# Nanobody design against a MerR family regulator

Target, a MerR family transcriptional regulator from Rhodopirellula europaea (possibly one domain of it): MEKLDNYLTIKNAAAFLGVSQNTVRNWGRAGKIPMHRNPVNGYRLFKQSDLEQLLNEAEKSRTVPRKAR

Starting nanobody: QVQLQESGGGLVQPGGSLRLSCAASGFTRNPFAMGWFRQAPGKEREFVAASIPGLGLTNYADSVKGRFTISTDNAKNTVYLQMNSLNSGDTAVYYCAADTRGFLDIERPSNYDYWGQGTQVTVSS

A model of the two together, with the target as the first chain:
Amino acid sequence: MEKLDNYLTIKNAAAFLGVSQNTVRNWGRAGKIPMHRNPVNGYRLFKQSDLEQLLNEAEKSRTVPRKAR
Amino acid sequence: QVQLQESGGGLVQPGGSLRLSCAASGFTRNPFAMGWFRQAPGKEREFVAASIPGLGLTNYADSVKGRFTISTDNAKNTVYLQMNSLNSGDTAVYYCAADTRGFLDIERPSNYDYWGQGTQVTVSS
């Protein structure tokens, strides 16, 4: 089954990631999160699957093996 | 044991430049994020710049964007803040901080579990 992607505004993407809207703008401008445009108003949009991928990469960075646990 | 030591602060004229360094030691693994914060007298500590090197992510406060650059030298476990076009609003104690827990919200001071002692930057008028 193919999942339908949700497109999130800067505000909703920031809430999804747990960061400021300024952070989302900066990462989108720098190309670190793929950025899209709303065809009606031209506002920035972000695919939820791309945001989930970023969260997954961050989680992998947190779970690098630690022998001293 | 874990230590962050800032250096490079000082007195500078408006329009001048400084490069701050933060040497990290005692970490058993590389921090997830490194950041710079500053605090002027009578004000709350504010975000300046931070990076998550493993994800290739950086961020800057709007007030410093285009003038300040954060960078790292992984071989030396050191993070830098290049500060150009300084003005009186940049006068503050600058703190280096490290996050070992992996928070994506790199602008939030409470997400950093290690802090340096601070280095004073003073921009004379």

## The site

The starting nanobody spans two helical regions of the target. One carries Asn22, Thr23, Asn26 and Trp27, with the Gly18–Ser20 loop and Lys32 on either side. The other carries Glu57, Ala58 and Ser61, and leads into a C-terminal tail containing Arg62 and Arg66. CDR2 and CDR3 reach both regions, while CDR1 meets the second and its tail.

Residues are numbered sequentially along each chain, not by an antibody scheme. All structures and binding effects here are computed, so however plausible, they remain unmeasured predictions. Each trial mutates the current lead, initially the starting nanobody, and is compared with it.

## The middle of CDR3

The first trial is Leu104Val, at a binder residue that rests against the target's Ala58. The model expects binding to fall sharply, and it cannot place the variant reliably. Valine is shorter and branches next to the backbone, so it probably cannot reach the surface that leucine covers.

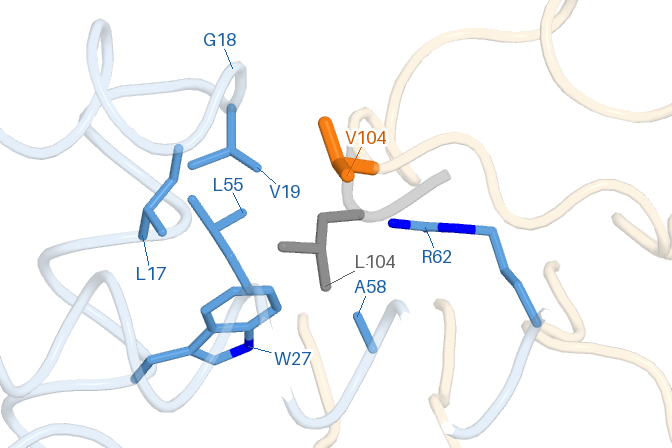
Leu104Val overlaid on the earlier pose, with the old side chain gray, the new one orange and target residues, including Leu17, Trp27, Leu55 and Ala58, blue. Here and below, any dashes link polar atoms that lie close in one sampled model; only those that persist from model to model count as bonds in the text.

Two residues along, Ile106 only grazes the target's Trp27. If the binder is given Ile106Trp, it will likely bind far worse. No dependable complex emerges. A light contact need not mean spare room, and the bulky indole may simply not fit.

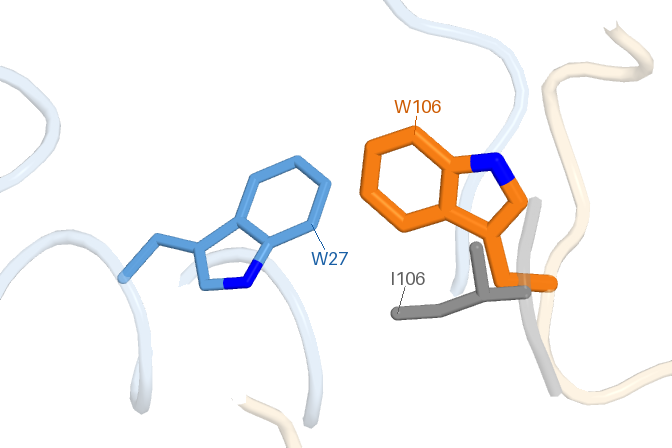
Ile106Trp overlaid on the earlier pose, beside the target's Trp27.

Next comes Asp105Leu, where the aspartate lies against the target's Gly18 and Val19. Predicted binding is greatly diminished, and the binding mode becomes uncertain. Although those neighbors are nonpolar, the small, charged aspartate may help shape CDR3 in a way leucine cannot.

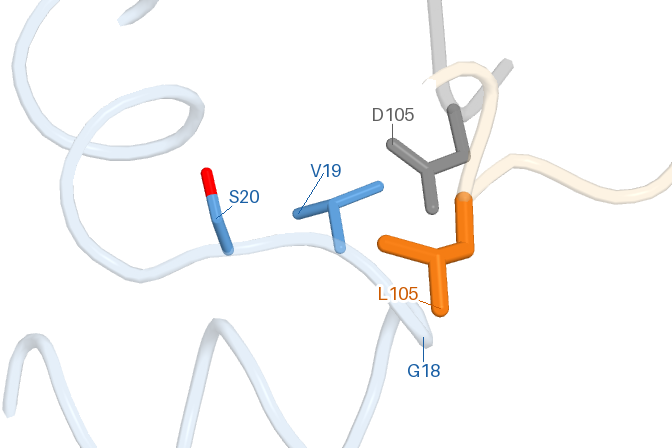
Asp105Leu beside the target's Gly18, Val19 and Ser20.

## CDR2 and neighboring loops

Thr58Asp changes a CDR2 residue whose backbone hydrogen-bonds to the target's Trp27. This form is predicted to perform better than the starting nanobody, and it becomes the current lead. Aspartate keeps the same backbone bond, so the contacts do not explain the gain.

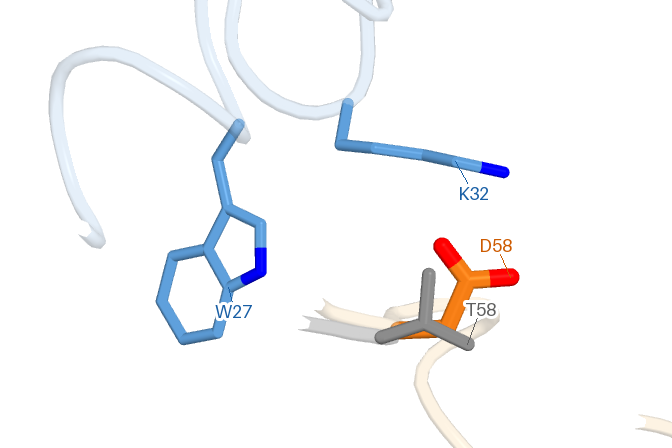
Thr58Asp with the target's Trp27 and Lys32.

The next trial combines Leu55Ile, Leu57Ile, Gly102Asn and Asp105Ser. In CDR2, Leu55 touches the target's Glu57 and Ala58, and Leu57 touches its Trp27 and Lys32. In CDR3, the Gly102 backbone bonds to the target's Arg62, and Asp105 meets its Val19. In silico, the set should lower affinity substantially, and the model finds no convincing placement. Altered branching, lost glycine flexibility or the missing charge could each contribute, but none can be singled out.

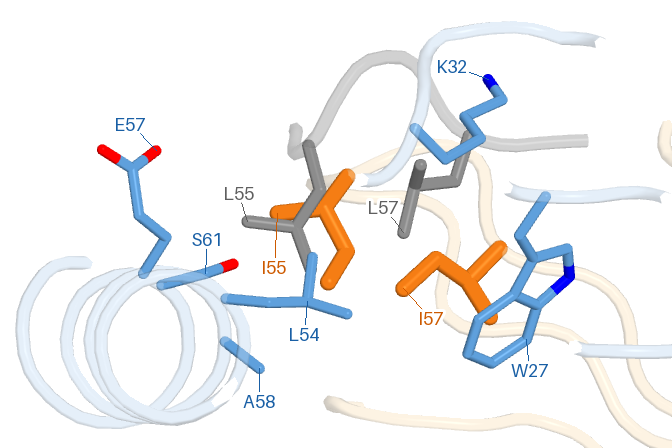
Leu57Ile and Leu55Ile among the target's Trp27, Lys32, Glu57 and Ala58.

The binder's Asn59 hydrogen-bonds to the target's Thr23 and Asn26. For Asn59Leu, the model expects binding to rise, and the mutation joins Asp58 in the current lead. Leucine gives up the hydrogen bonding but nestles against the same residues. Polar groups pay a price for leaving water, so a similarly sized nonpolar side chain may cover this helix face more cheaply.

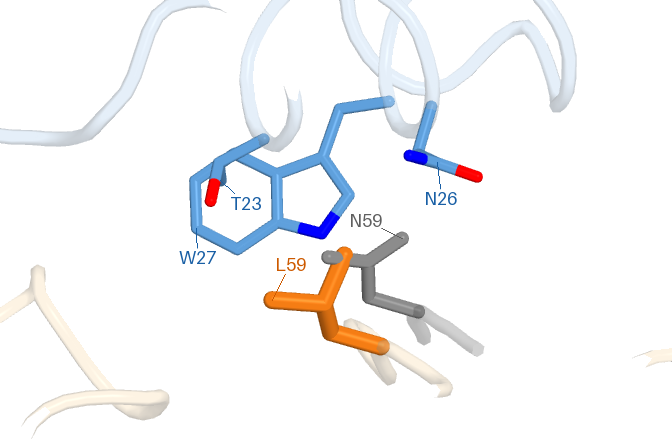
Asn59Leu against the target's Thr23, Asn26 and Trp27.

## CDR1 and the target's tail

In CDR1, Phe32 sits on the target's Ala58, Ser61 and Arg62. Given Phe32Met, the binder will likely bind much more weakly. Its position on the target is no longer well defined. Methionine is also hydrophobic, which suggests that the flat, rigid shape of a ring is what matters here.

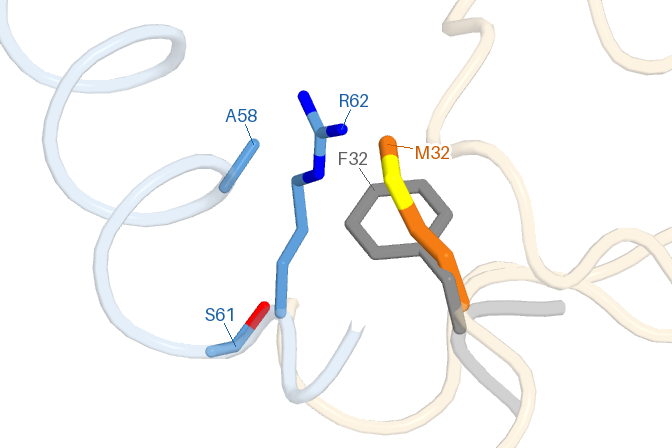
Phe32Met near the target's Ala58, Ser61 and Arg62.

Thr28Trp is examined next, at a binder position that just brushes the target's Arg66. Computed binding is essentially unaffected, and the current lead stays. Trp28 lies against the target's Ala68 and forms a backbone-to-backbone hydrogen bond with it. Contacts so near the chain's end may be too mobile to add much.

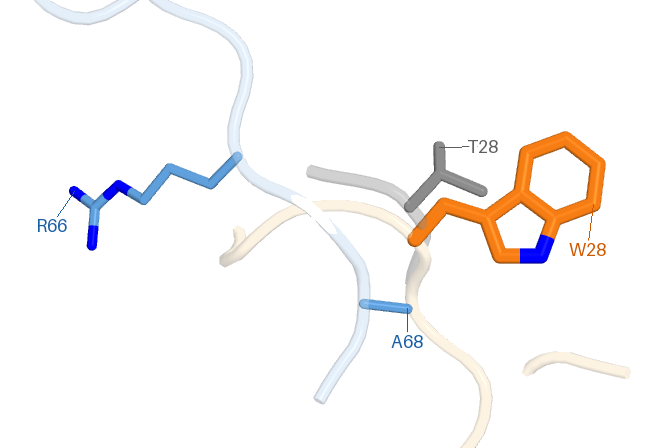
Thr28Trp with the target's Arg66 and Ala68.

Phe32His returns to the binder ring that covers the target's Ala58, Ser61 and Arg62. This form is predicted to perform on a par with the current lead and is not adopted. Histidine stays against Ala58 and Ser61 and adds a hydrogen bond to Ser61. Elsewhere, the binder's Leu104 gains contact with the target's Leu54 and Leu55, while Gly102 loses its bond to Arg62. These changes may cancel out, and the tolerance of histidine fits a preference for a ring.

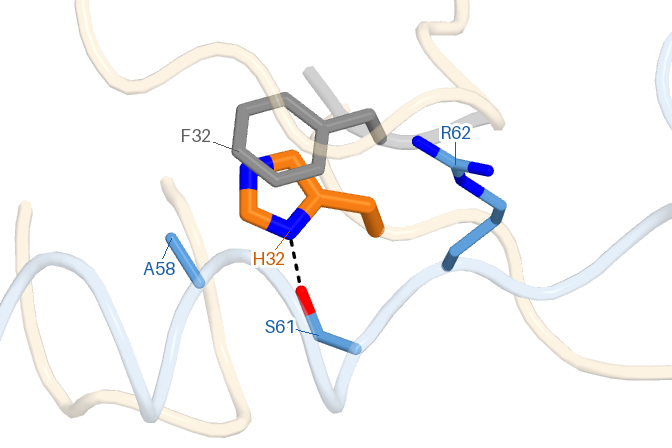
Phe32His near the target's Ala58, Ser61 and Arg62.

The following trial combines Thr28Trp, Asn30Met, Phe32His and Asp58Thr. Beforehand, Thr28 skims the target's Arg66, and Asn30 both rests on that arginine and hydrogen-bonds to it. Phe32 covers the target's Ala58, Ser61 and Arg62, and the Asp58 backbone bonds to its Trp27. In silico, the combination should raise affinity greatly. It becomes the current lead, keeping Leu59 and restoring the original Thr58.

Trp28 now lies against Arg66, while Met30 only lightly meets the target's Thr63. His32 touches Ala58 and Ser61, hydrogen-bonds to Ser61, and bonds through its backbone to Thr63. Thr58 retains the bond to Trp27. The binder's Val2 and Phe27 gain contact with the target's Pro65, and Gly26 pairs backbone to backbone with Arg66, although Gly102 loses its bond to Arg62.

The gain plausibly comes from this more extensive hold on the tail. No single mutation earns the credit: Trp28 and His32 are each neutral alone, and the other two are not isolated.

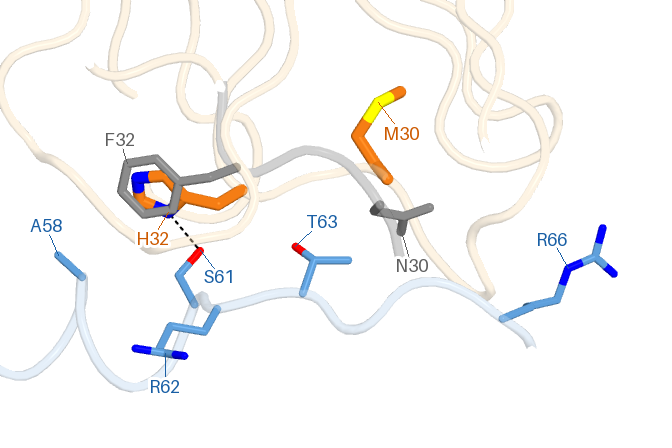
Phe32His and Asn30Met with the target's Ala58, Ser61, Arg62, Thr63 and Arg66.

## Beside the target's Val19 and Trp27

Asp105Leu is tried again in this new background, where the aspartate touches the target's Val19. The model expects binding to drop steeply. Leucine still reaches Val19, but its binder neighbors Leu104 and Ile106 both lose contact with the target's Trp27. This supports the inference that Asp105 helps position the residues on either side of it.

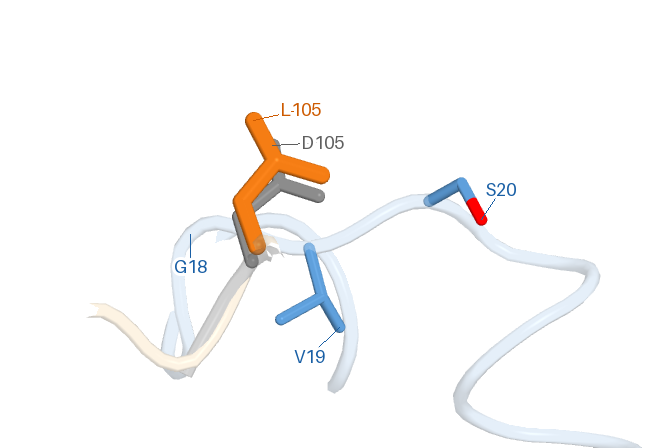
Asp105Leu beside the target's Gly18, Val19 and Ser20.

The binder's Thr58 again meets the target's Trp27 through a backbone hydrogen bond. With Thr58Ile, the binder will likely bind no differently, so threonine stays. The bond persists, as it does with aspartate, and a main-chain contact can plausibly accommodate quite different side chains.

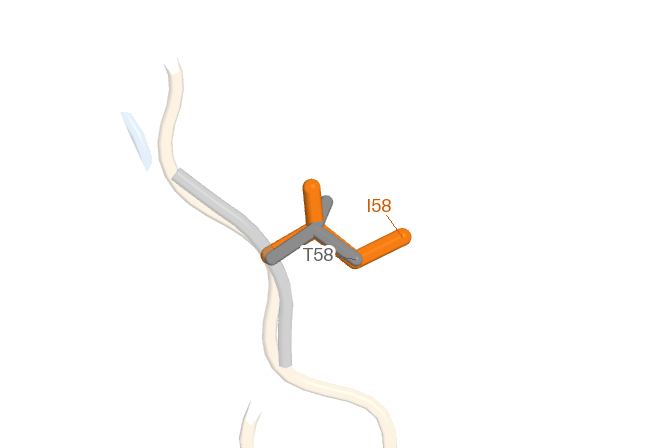
Thr58Ile, with no target residue near enough to be drawn.

Here Asp105Ile is examined, at the CDR3 position next to the target's Val19. Modelled binding is severely diminished, with no trustworthy arrangement of the two proteins. Isoleucine branches differently from leucine yet shares its fate, suggesting that a larger hydrophobic group is a poor substitute for this aspartate.

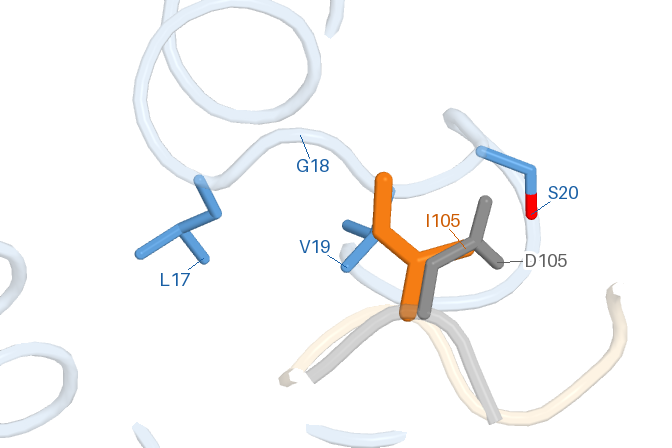
Asp105Ile overlaid on the earlier pose, with the target's Leu17, Gly18, Val19 and Ser20.

## Around the target's Thr63

Thr100Asp alters a CDR3 residue that lies against the target's Thr63 and pairs with it backbone to backbone. This form is predicted to perform worse than the current lead. Asp100 loses that pairing and makes only a glancing contact with the target's Arg62. The binder's Phe27 also loses Pro65, and His32 loses its bond to Thr63. Threonine favors an extended backbone and may help align the tail, a role for which a negative charge near arginines apparently does not compensate.

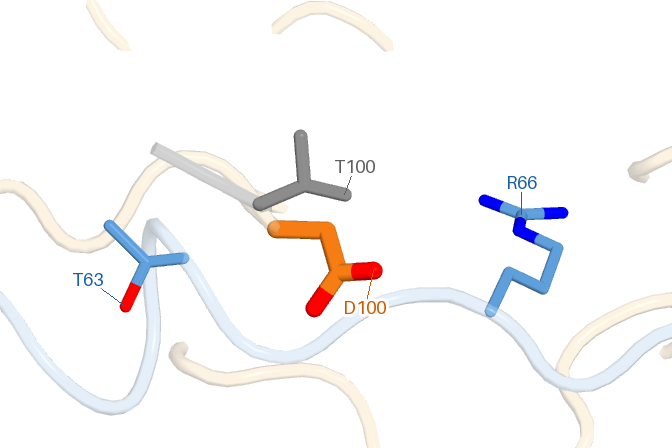
Thr100Asp with the target's Thr63 and Arg66.

In CDR1, Met30 has only a faint contact with the target's Thr63. In silico, Met30Thr should lower affinity, so methionine is retained. Threonine makes the same faint contact, which leaves the loss unexplained by the interface.

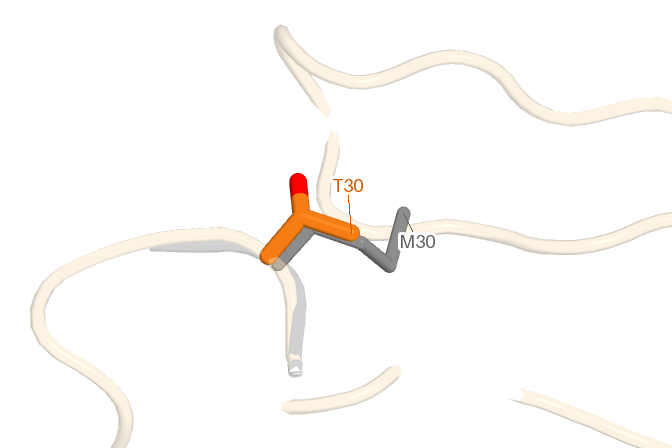
Met30Thr, with no target residue close enough to be shown.

## The helix faces

The binder's Leu55 rests against the target's Glu57 and Ala58. For Leu55Lys, the model expects a large fall in binding, and it cannot settle on a complex. Lysine might in principle pair with the glutamate, but the result suggests that nonpolar cover over this helix is worth more than a complementary charge.

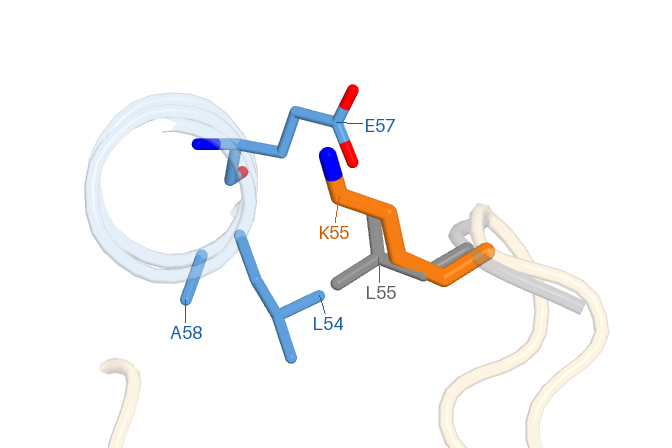
Leu55Lys overlaid on the earlier pose, with the target's Leu54, Glu57 and Ala58.

Another trial combines Ile52Ala, Gly56Arg, Leu57Phe and Leu104Ile. In CDR2, Ile52 grazes the target's Ser61, the Gly56 backbone bonds to its Lys32, and Leu57 lies on its Trp27 and Lys32. In CDR3, Leu104 sits among the target's Leu17, Trp27, Leu54, Leu55 and Ala58. Given these mutations, the binder will likely bind far worse, and its placement is unreliable. Arginine could repel Lys32, phenylalanine could crowd Trp27, and isoleucine shares the early branching of valine at position 104, but their effects cannot be separated.

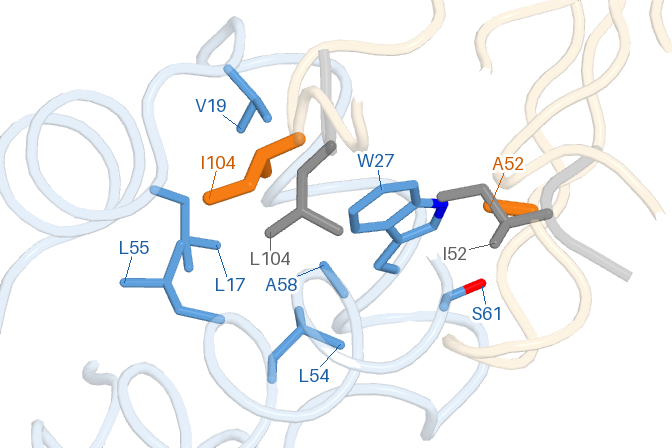
Leu104Ile and Ile52Ala overlaid on the earlier pose, among the target's Leu17, Trp27, Leu54, Leu55, Ala58 and Ser61.

## The resulting design

The best design overall differs from the start by Thr28Trp, Asn30Met, Phe32His and Asn59Leu. It is predicted to bind far better than the starting nanobody, with a confidently modelled interface.

Final nanobody: QVQLQESGGGLVQPGGSLRLSCAASGFWRMPHAMGWFRQAPGKEREFVAASIPGLGLTLYADSVKGRFTISTDNAKNTVYLQMNSLNSGDTAVYYCAADTRGFLDIERPSNYDYWGQGTQVTVSS

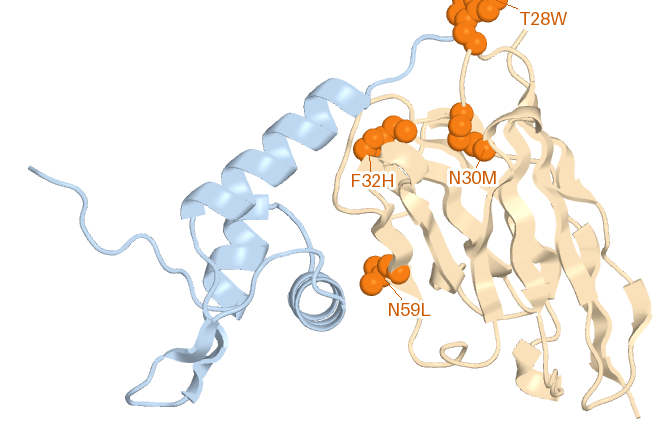
The whole final complex, with the target pale blue, the binder pale orange and the side chains that differ from the start as orange spheres.

## What this target wants

The predictions favor a well-fitted hydrophobic center. The binder's Leu104 fills the patch formed by the target's Leu17, Trp27, Leu54, Leu55 and Ala58. Its Leu57 and Ile106 also meet Trp27, and its Leu55 covers Glu57 and Ala58. Leucine is preferred to asparagine at binder position 59, against the target's Thr23 and Asn26.

Around that center, the predictions favor Asp105 beside the target's Val19 and a ring, phenylalanine or histidine, at binder position 32. Hydrogen bonds from the binder's Glu107 to Ser20 and Thr23, and from its Lys65 to Asn26, persist but are untested. Binder position 58 contributes its backbone and accepts several side chains.

The models also favor engaging the target's tail, with backbone bonds from the binder's Gly26, His32 and Thr100. Trp28 lies on the target's Arg66, while Val2, Phe27 and Tyr114 gather around its Pro65.

In the binder, the predictions argue against shortening Leu104, enlarging Ile106, making position 105 hydrophobic or putting a flexible chain at 32. They also disfavor lysine at 55, aspartate at 100, and threonine in place of Met30.